The target is a class B acid phosphatase from Actinomycetes.

Target sequence: MNLKGACAVVLAATALTATALSGTASAAPSTLPSYSQWQADVKQAVDPVIPWLRDRVAQGGSKLAIVLDIDNTSLETEYNPGRPNKPVLAVAQWADQHNVSVLFVTARTSSSSARSQLGSAGYPVDGICTRQSGEGTAEGKQRCRRELTEEGYTITANIGNRSTDLEGGDYERGFKLPDYDGQLS

Starting nanobody, numbered sequentially along the chain: EVQLQASGGGLVQAGGSLRLSCAASGRTDNIFLMAWFRQAPGKEREFVTAIRVSTGSTSYTDSVKGRFTISRDNAKNTVYLEMNSLKPEDTAVYYCATRVIYDNGLVYGESDYNYWGQGTQVTVSS

Modelled complex:
Amino acid sequence: MNLKGACAVVLAATALTATALSGTASAAPSTLPSYSQWQADVKQAVDPVIPWLRDRVAQGGSKLAIVLDIDNTSLETEYNPGRPNKPVLAVAQWADQHNVSVLFVTARTSSSSARSQLGSAGYPVDGICTRQSGEGTAEGKQRCRRELTEEGYTITANIGNRSTDLEGGDYERGFKLPDYDGQLS
Amino acid sequence: EVQLQASGGGLVQAGGSLRLSCAASGRTDNIFLMAWFRQAPGKEREFVTAIRVSTGSTSYTDSVKGRFTISRDNAKNTVYLEMNSLKPEDTAVYYCATRVIYDNGLVYGESDYNYWGQGTQVTVSS
Repeated sequence: MNLKGACAVVLAATALTATALSGTASAAPSTLPSYSQWQADVKQAVDPVIPWLRDRVAQGGSKLAIVLDIDNTSLETEYNPGRPNKPVLAVAQWADQHNVSVLFVTARTSSSSARSQLGSAGYPVDGICTRQSGEGTAEGKQRCRRELTEEGYTITANIGNRSTDLEGGDYERGFKLPDYDGQLS
Repeated sequence: EVQLQASGGGLVQAGGSLRLSCAASGRTDNIFLMAWFRQAPGKEREFVTAIRVSTGSTSYTDSVKGRFTISRDNAKNTVYLEMNSLKPEDTAVYYCATRVIYDNGLVYGESDYNYWGQGTQVTVSS
């Protein structure tokens, strides 16, 4: 019957050793995730798109479209420049097969260069709208969606990785891809 | 896909007039621009004029401004080119073309156009 002896020895021995270690020193997570983690995050964000588009297309309407951002949305610009982001490519291919126009809205300023890269990556390209000189990023993308709406498109899904891709409306539903607090531009 | 048929060419004296037509068929609901190009003997094919289907907005190369007029009949999917005050240097094969890909940039080049008609000859004699 010696409760004290056992407790004192145990506490003294264990208390010390455990604390020392500890995963003290976690570095701040200022870096981008691995490619495989990025792809998992993209897939999670993109998975609801086709189911929603299927229901939306069934409701009818004319000149239905999706809008895609290019860099780090349609293309793997940071991880594998010029290569398609496969979950997004699958959405674009589905849209093309279901008579939904595939339109690109980008902060890039050269439509011919963007069209060439997208074509080489396997995207159907029904239109590109680029940023004009002197525009901010959100301003240019909002102008592009407004102009496409004036062309008669109904922008159903708007897909982009930056918050500026979704600012200002002129789409039925937005789908935000990861940008890790702006670290992925 | 879009098929284009240009017609209305012919022989006309300098100072005369002609009207060209270009009828579009197939998938015409997504046409963004309809345009006329021309190719004179021994020269490259050059932009003449275009019309934006959604707005009716037009553009012209400088050498035809004030003499040529592009218009469109939406009900017939047909574009017209009224050519007035014709000059010998207007002698060319005239081609209609369409662009079905939206682009907010300037589109003056042959490679910017997706579908092409066979062309119709215009000859202007003195």

All structures here are computed, and the effect of each replacement is inferred from a predicted interface rather than measured.

D103I gives a poorer predicted binder than the starting design. Asp103, in the binder's CDR3, hydrogen-bonds to the target's Ser111, which isoleucine's hydrocarbon side chain cannot do. That loss may matter here, but the mutant has no reliable docked position to inspect. The starting sequence remains the working design.

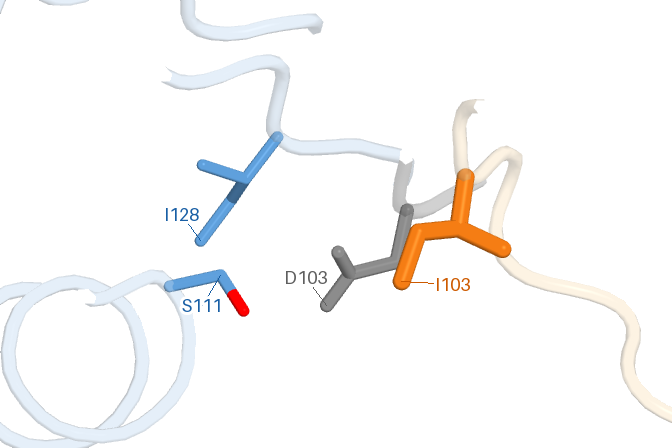
D103I overlaid on the earlier pose by target Ser111 and Ile128, with the old side chain gray, the new one orange and target residues blue. The close-ups each come from a single predicted structure, whose polar contacts are dashed; the text follows the consensus of the predictions, so the two can differ.

With Y102N, the nanobody is a far poorer predicted binder. The backbone of CDR3 Tyr102 hydrogen-bonds to that of target Asp126 and Ile128, while its side chain lies against Cys129, Leu148 and Glu151 and hydrogen-bonds to Glu147. Asparagine is probably too short and polar to replace the ring, and the model cannot place the mutant with confidence.

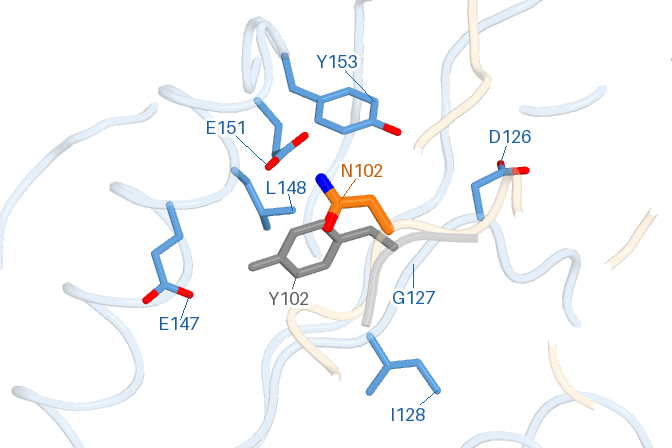
Y102N overlaid on the earlier pose, with target Asp126, Ile128, Glu147, Leu148 and Glu151.

S54R makes a better predicted binder and becomes the working design. Ser54, in CDR2, touches and hydrogen-bonds to target Glu151. Arginine keeps the contact without the hydrogen bond, and binder Tyr102 gains packing against target Ile128. A long, positive side chain plausibly suits this acidic helix end, although no salt bridge from Arg54 appears.

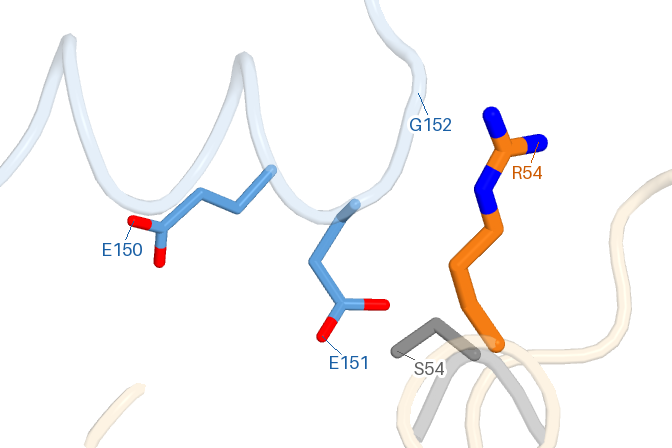
S54R beside target Glu150, Glu151 and Gly152.

The T55W mutant is a much poorer predicted binder than the working design. Thr55, also in CDR2, only grazes target Glu151. A bulky indole may be hard to fit at this polar edge, though the mutant's placement is too uncertain to show a clash.

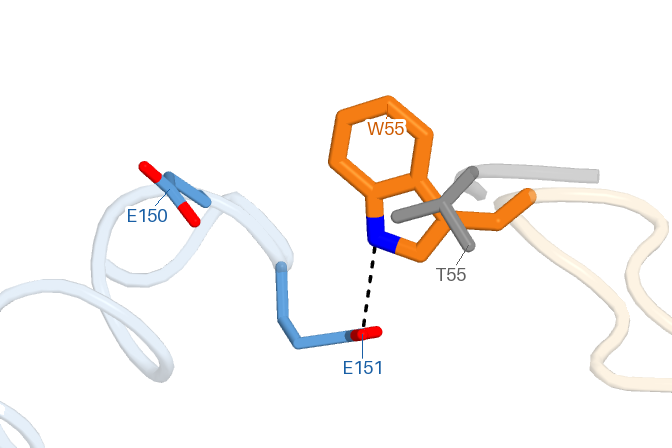
T55W beside target Glu150 and Glu151.

F32L+V100N+Y102H is also a far poorer predicted binder. In the working design, CDR1 Phe32 rests on target Glu151, CDR3 Val100 brushes Asp126, and Tyr102 is tucked among Ile128, Cys129, Leu148 and Glu151. No dependable complex emerges. Given Y102N, the smaller, more polar histidine is a reasonable suspect, but the replacements cannot be separated.

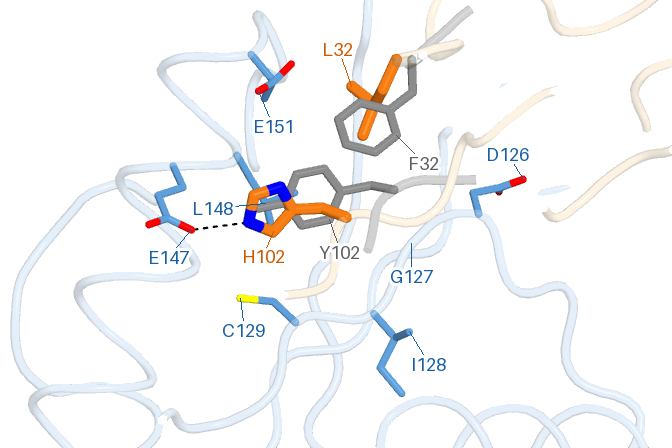
Y102H and F32L, with target Asp126, Ile128, Cys129, Leu148 and Glu151.

F32I yields a better predicted binder and is carried forward alongside Arg54. Where the phenyl ring lay on target Glu151, isoleucine lies against Asp126. The compact, branched side chain may let CDR1 settle more comfortably. The gain comes despite the loss of a salt bridge between binder Asp103 and target Arg115.

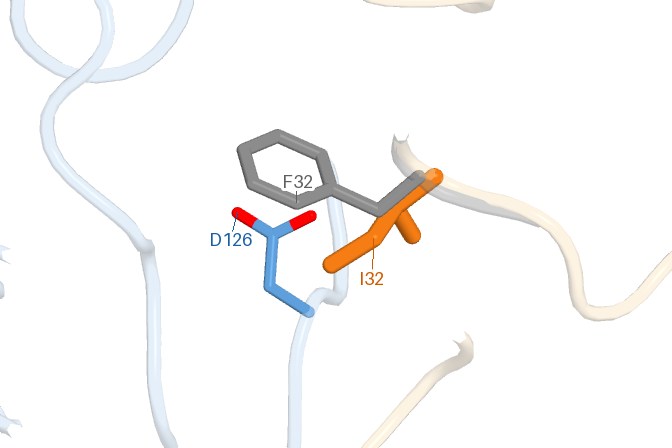
F32I near target Asp126, with the old binder overlaid on the new pose.

R99Y leaves the nanobody a much poorer predicted binder. Arg99, in CDR3, sits against target Lys63, bringing like charges together. Tyrosine removes that repulsion, but the binder shifts and the new ring only skims target Arg115. Relieving the charge is evidently not enough, perhaps because a rigid ring fits badly here.

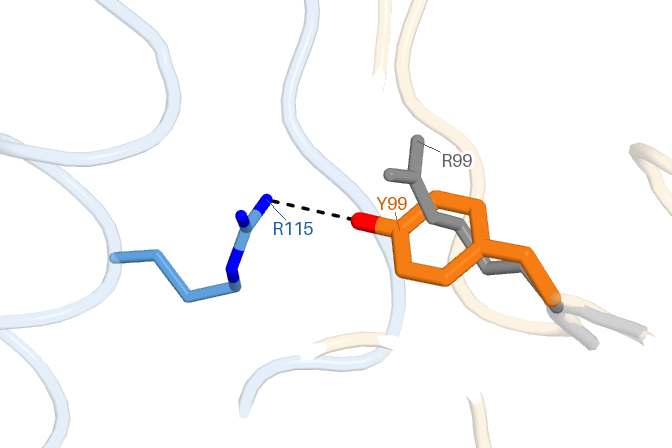
R99Y near target Arg115, with the old binder overlaid on the new pose.

L106P is about as good a predicted binder as the working design, which keeps its leucine. Neither side chain at this CDR3 position makes lasting contact with the target, and the loop appears to tolerate proline's restricted backbone.

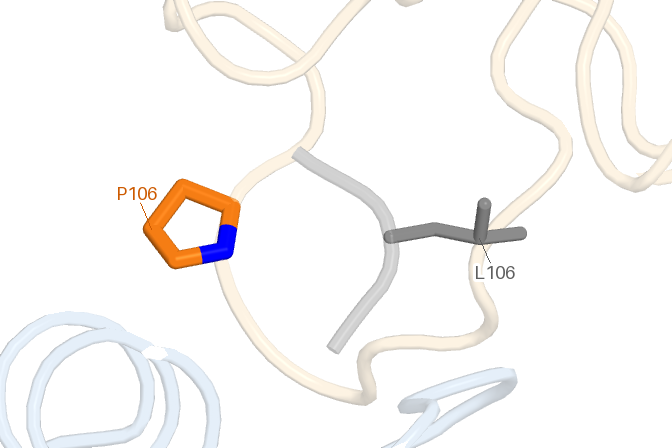
L106P, with the old binder overlaid on the new pose and no target residue close enough to draw.

Combining I32M+Y102D+V107R produces a far poorer predicted binder. Beforehand, Ile32 contacts target Asp126, Tyr102 lies on Leu148 and Glu151, and CDR3 Val107 lightly touches Glu151. The mutant finds no convincing position. Aspartate at 102 would remove the ring and put negative charge near acidic target residues, a plausible cause that this combination does not isolate.

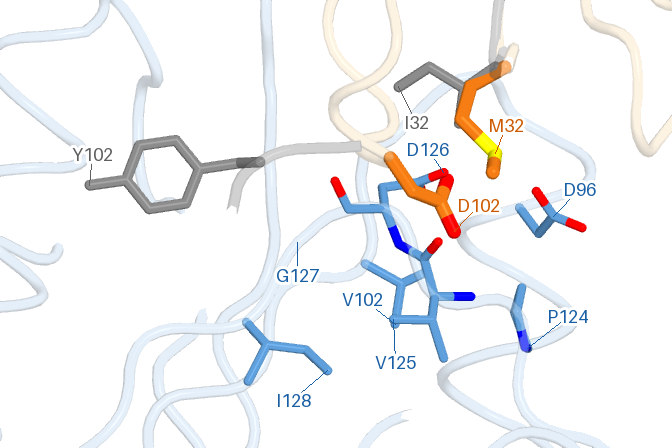
Y102D and I32M overlaid on the earlier pose, with target Asp96 and the stretch from Pro124 to Ile128.

A much poorer predicted binder results from R52Y. In the working design, CDR2 Arg52 forms salt bridges with target Asp96 and Asp126, whereas at the start its partner was Glu151. Neutral tyrosine holds no steady contact, and the binder moves. Binder Tyr102 regains target Cys129 and binder Asp103 regains Arg115, but these apparently do not make up for the lost charge pairing.

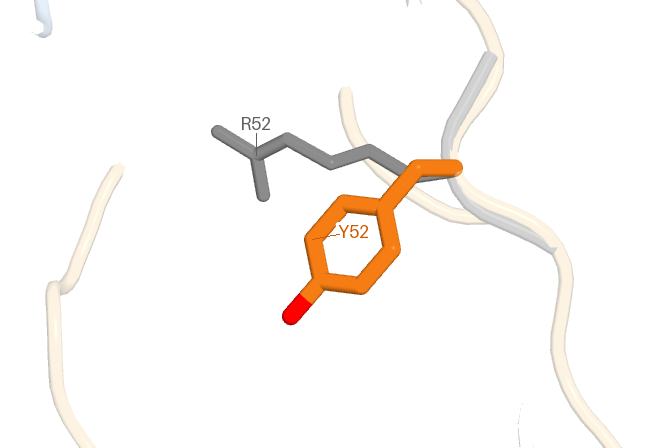
R52Y, with the old binder overlaid on the new pose and no target residue close enough to draw.

The CDR3 mutant Y102R+D103T+Y108H is a far poorer predicted binder. It swaps the Tyr102 ring for a flexible, charged chain and replaces the aspartate that hydrogen-bonds to target Ser111, while Tyr108 has no regular contact to lose. The resulting complex is too uncertain to read. The outcome fits a need for tyrosine at 102, without ruling out the other replacements.

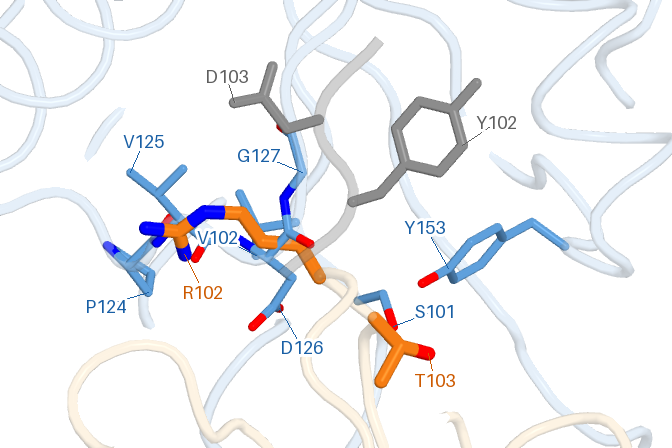
Y102R and D103T overlaid on the earlier pose, with target Pro124 to Gly127 and Tyr153.

R99T+D103I+G105P is a better predicted binder, and all three replacements enter the working design. Thr99 makes no steady contact, ending the encounter between Arg99 and target Lys63. Ile103 gives up the Ser111 hydrogen bond and nestles against Arg115 and Ile128. Pro105 grazes Thr130, where glycine had no lasting contact. Binder Asn104 now bonds to target Thr130 through its own backbone, in place of its earlier bond to that residue's backbone, and adds a hydrogen bond to Glu147.

No single replacement can take the credit. D103I alone was unfavorable in the starting sequence, so its value seems to depend on its surroundings, possibly including a loop stiffened by proline.

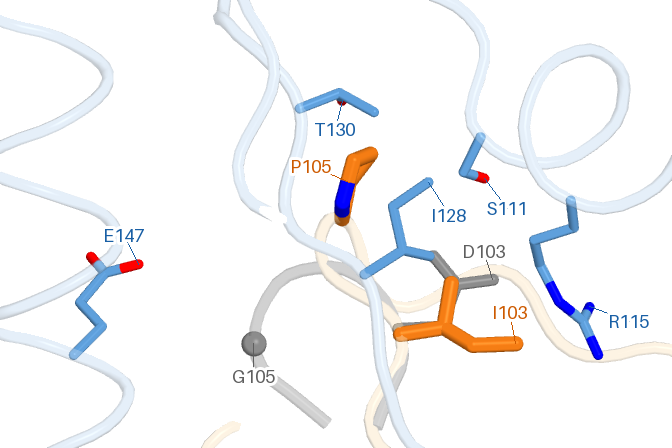
D103I and G105P, with target Ser111, Arg115, Ile128, Thr130 and Glu147.

I103T turns the new working design into a poorer predicted binder. Isoleucine presses against target Arg115 and Ile128, while threonine scarcely reaches either. Both are branched, so the comparison suggests that isoleucine's extra length and nonpolar surface are useful in this version of the loop.

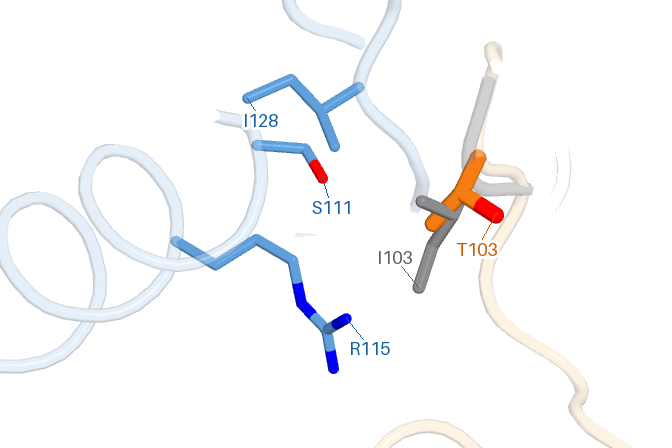
I103T beside target Ser111, Arg115 and Ile128.

L33D, in CDR1, is likewise a poorer predicted binder. Neither leucine nor aspartate stays in contact with the target. Binder Arg54 even gains a hydrogen bond to the backbone of target Glu150, and Asn104 gains a backbone hydrogen bond to Thr130. The contacts do not explain the decline, though leucine may help support the binder's own loops.

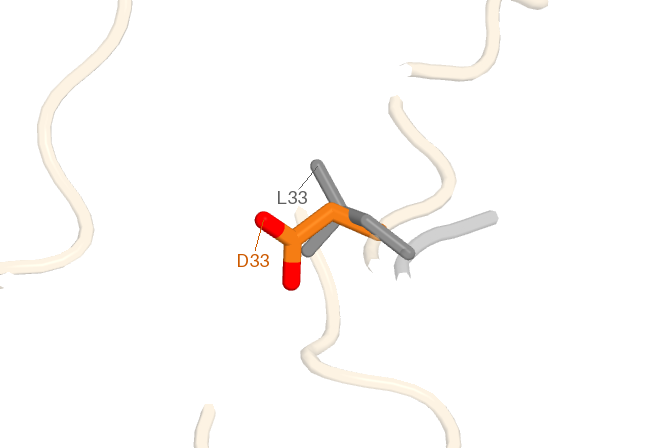
L33D, with no target residue close enough to draw.

Y102F, which removes only a hydroxyl, gives a far poorer predicted binder. Phenylalanine keeps the backbone bonds to target Asp126 and Ile128 and the packing on Leu148 and Glu151. Binder Ile103 loses target Ile128, while Ile32 and Arg52 pick up Glu151 and Arg54 bonds to the Glu150 backbone. These changes hardly account for so large a drop. The hydroxyl seems to matter, although its early hydrogen bond to Glu147 is not a steady feature of the working design.

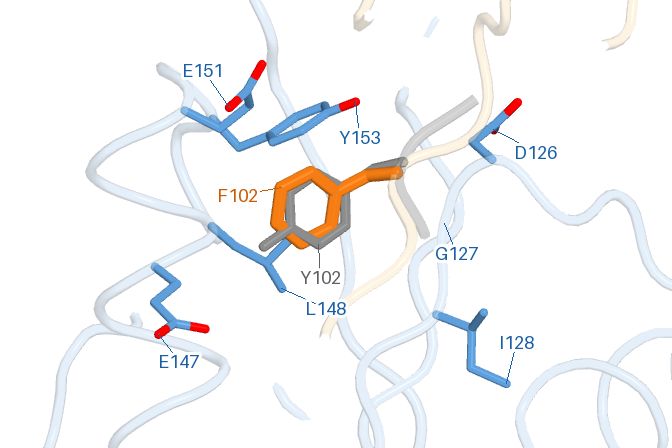
Y102F, with target Asp126, Ile128, Glu147, Leu148, Glu151 and Tyr153.

The best design overall carries F32I+S54R+R99T+D103I+G105P. It is a far better predicted binder than the start, with a confidently modelled interface.

Final sequence: EVQLQASGGGLVQAGGSLRLSCAASGRTDNIILMAWFRQAPGKEREFVTAIRVRTGSTSYTDSVKGRFTISRDNAKNTVYLEMNSLKPEDTAVYYCATTVIYINPLVYGESDYNYWGQGTQVTVSS

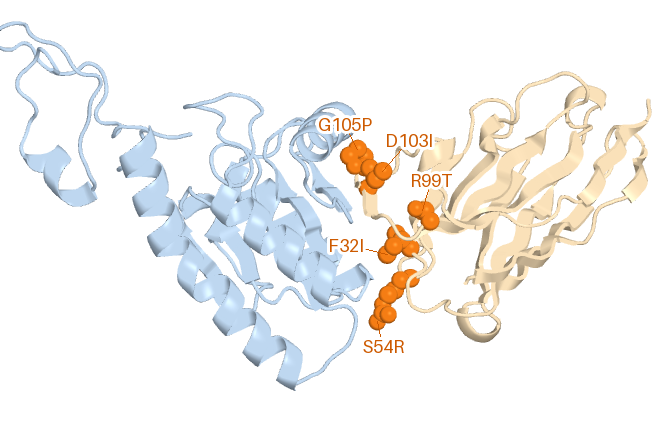
The final complex, with the target pale blue, the binder pale orange and side chains that differ from the start as orange spheres.

Against this target, the predictions favor a CDR3 that pairs its backbone with the exposed strand edge from Asp126 to Thr130. Binder Tyr102 and Asn104 make those bonds. Position 102 is best kept as tyrosine, lying on target Leu148 and Glu151, since even phenylalanine fares much worse. Asn104 also contacts target Cys129 and hydrogen-bonds to Glu147. With Thr99 and Pro105 in place, position 103 prefers a nonpolar isoleucine against target Arg115 and Ile128, and binder Asp112 supplies a salt bridge to Arg115.

Around the acidic helix end, the predictions favor Arg54 against target Glu151 and Gly152, and a small, polar Thr55 that contacts Glu150 and hydrogen-bonds to Glu151. Position 32 does better with isoleucine than phenylalanine and finishes against target Tyr153. Arg52 is worth keeping, although its acidic partners vary and it is not among the final design's contacts. The predictions argue against replacing Tyr102, introducing the large aromatics tried at 52, 55 and 99, or putting aspartate at 33.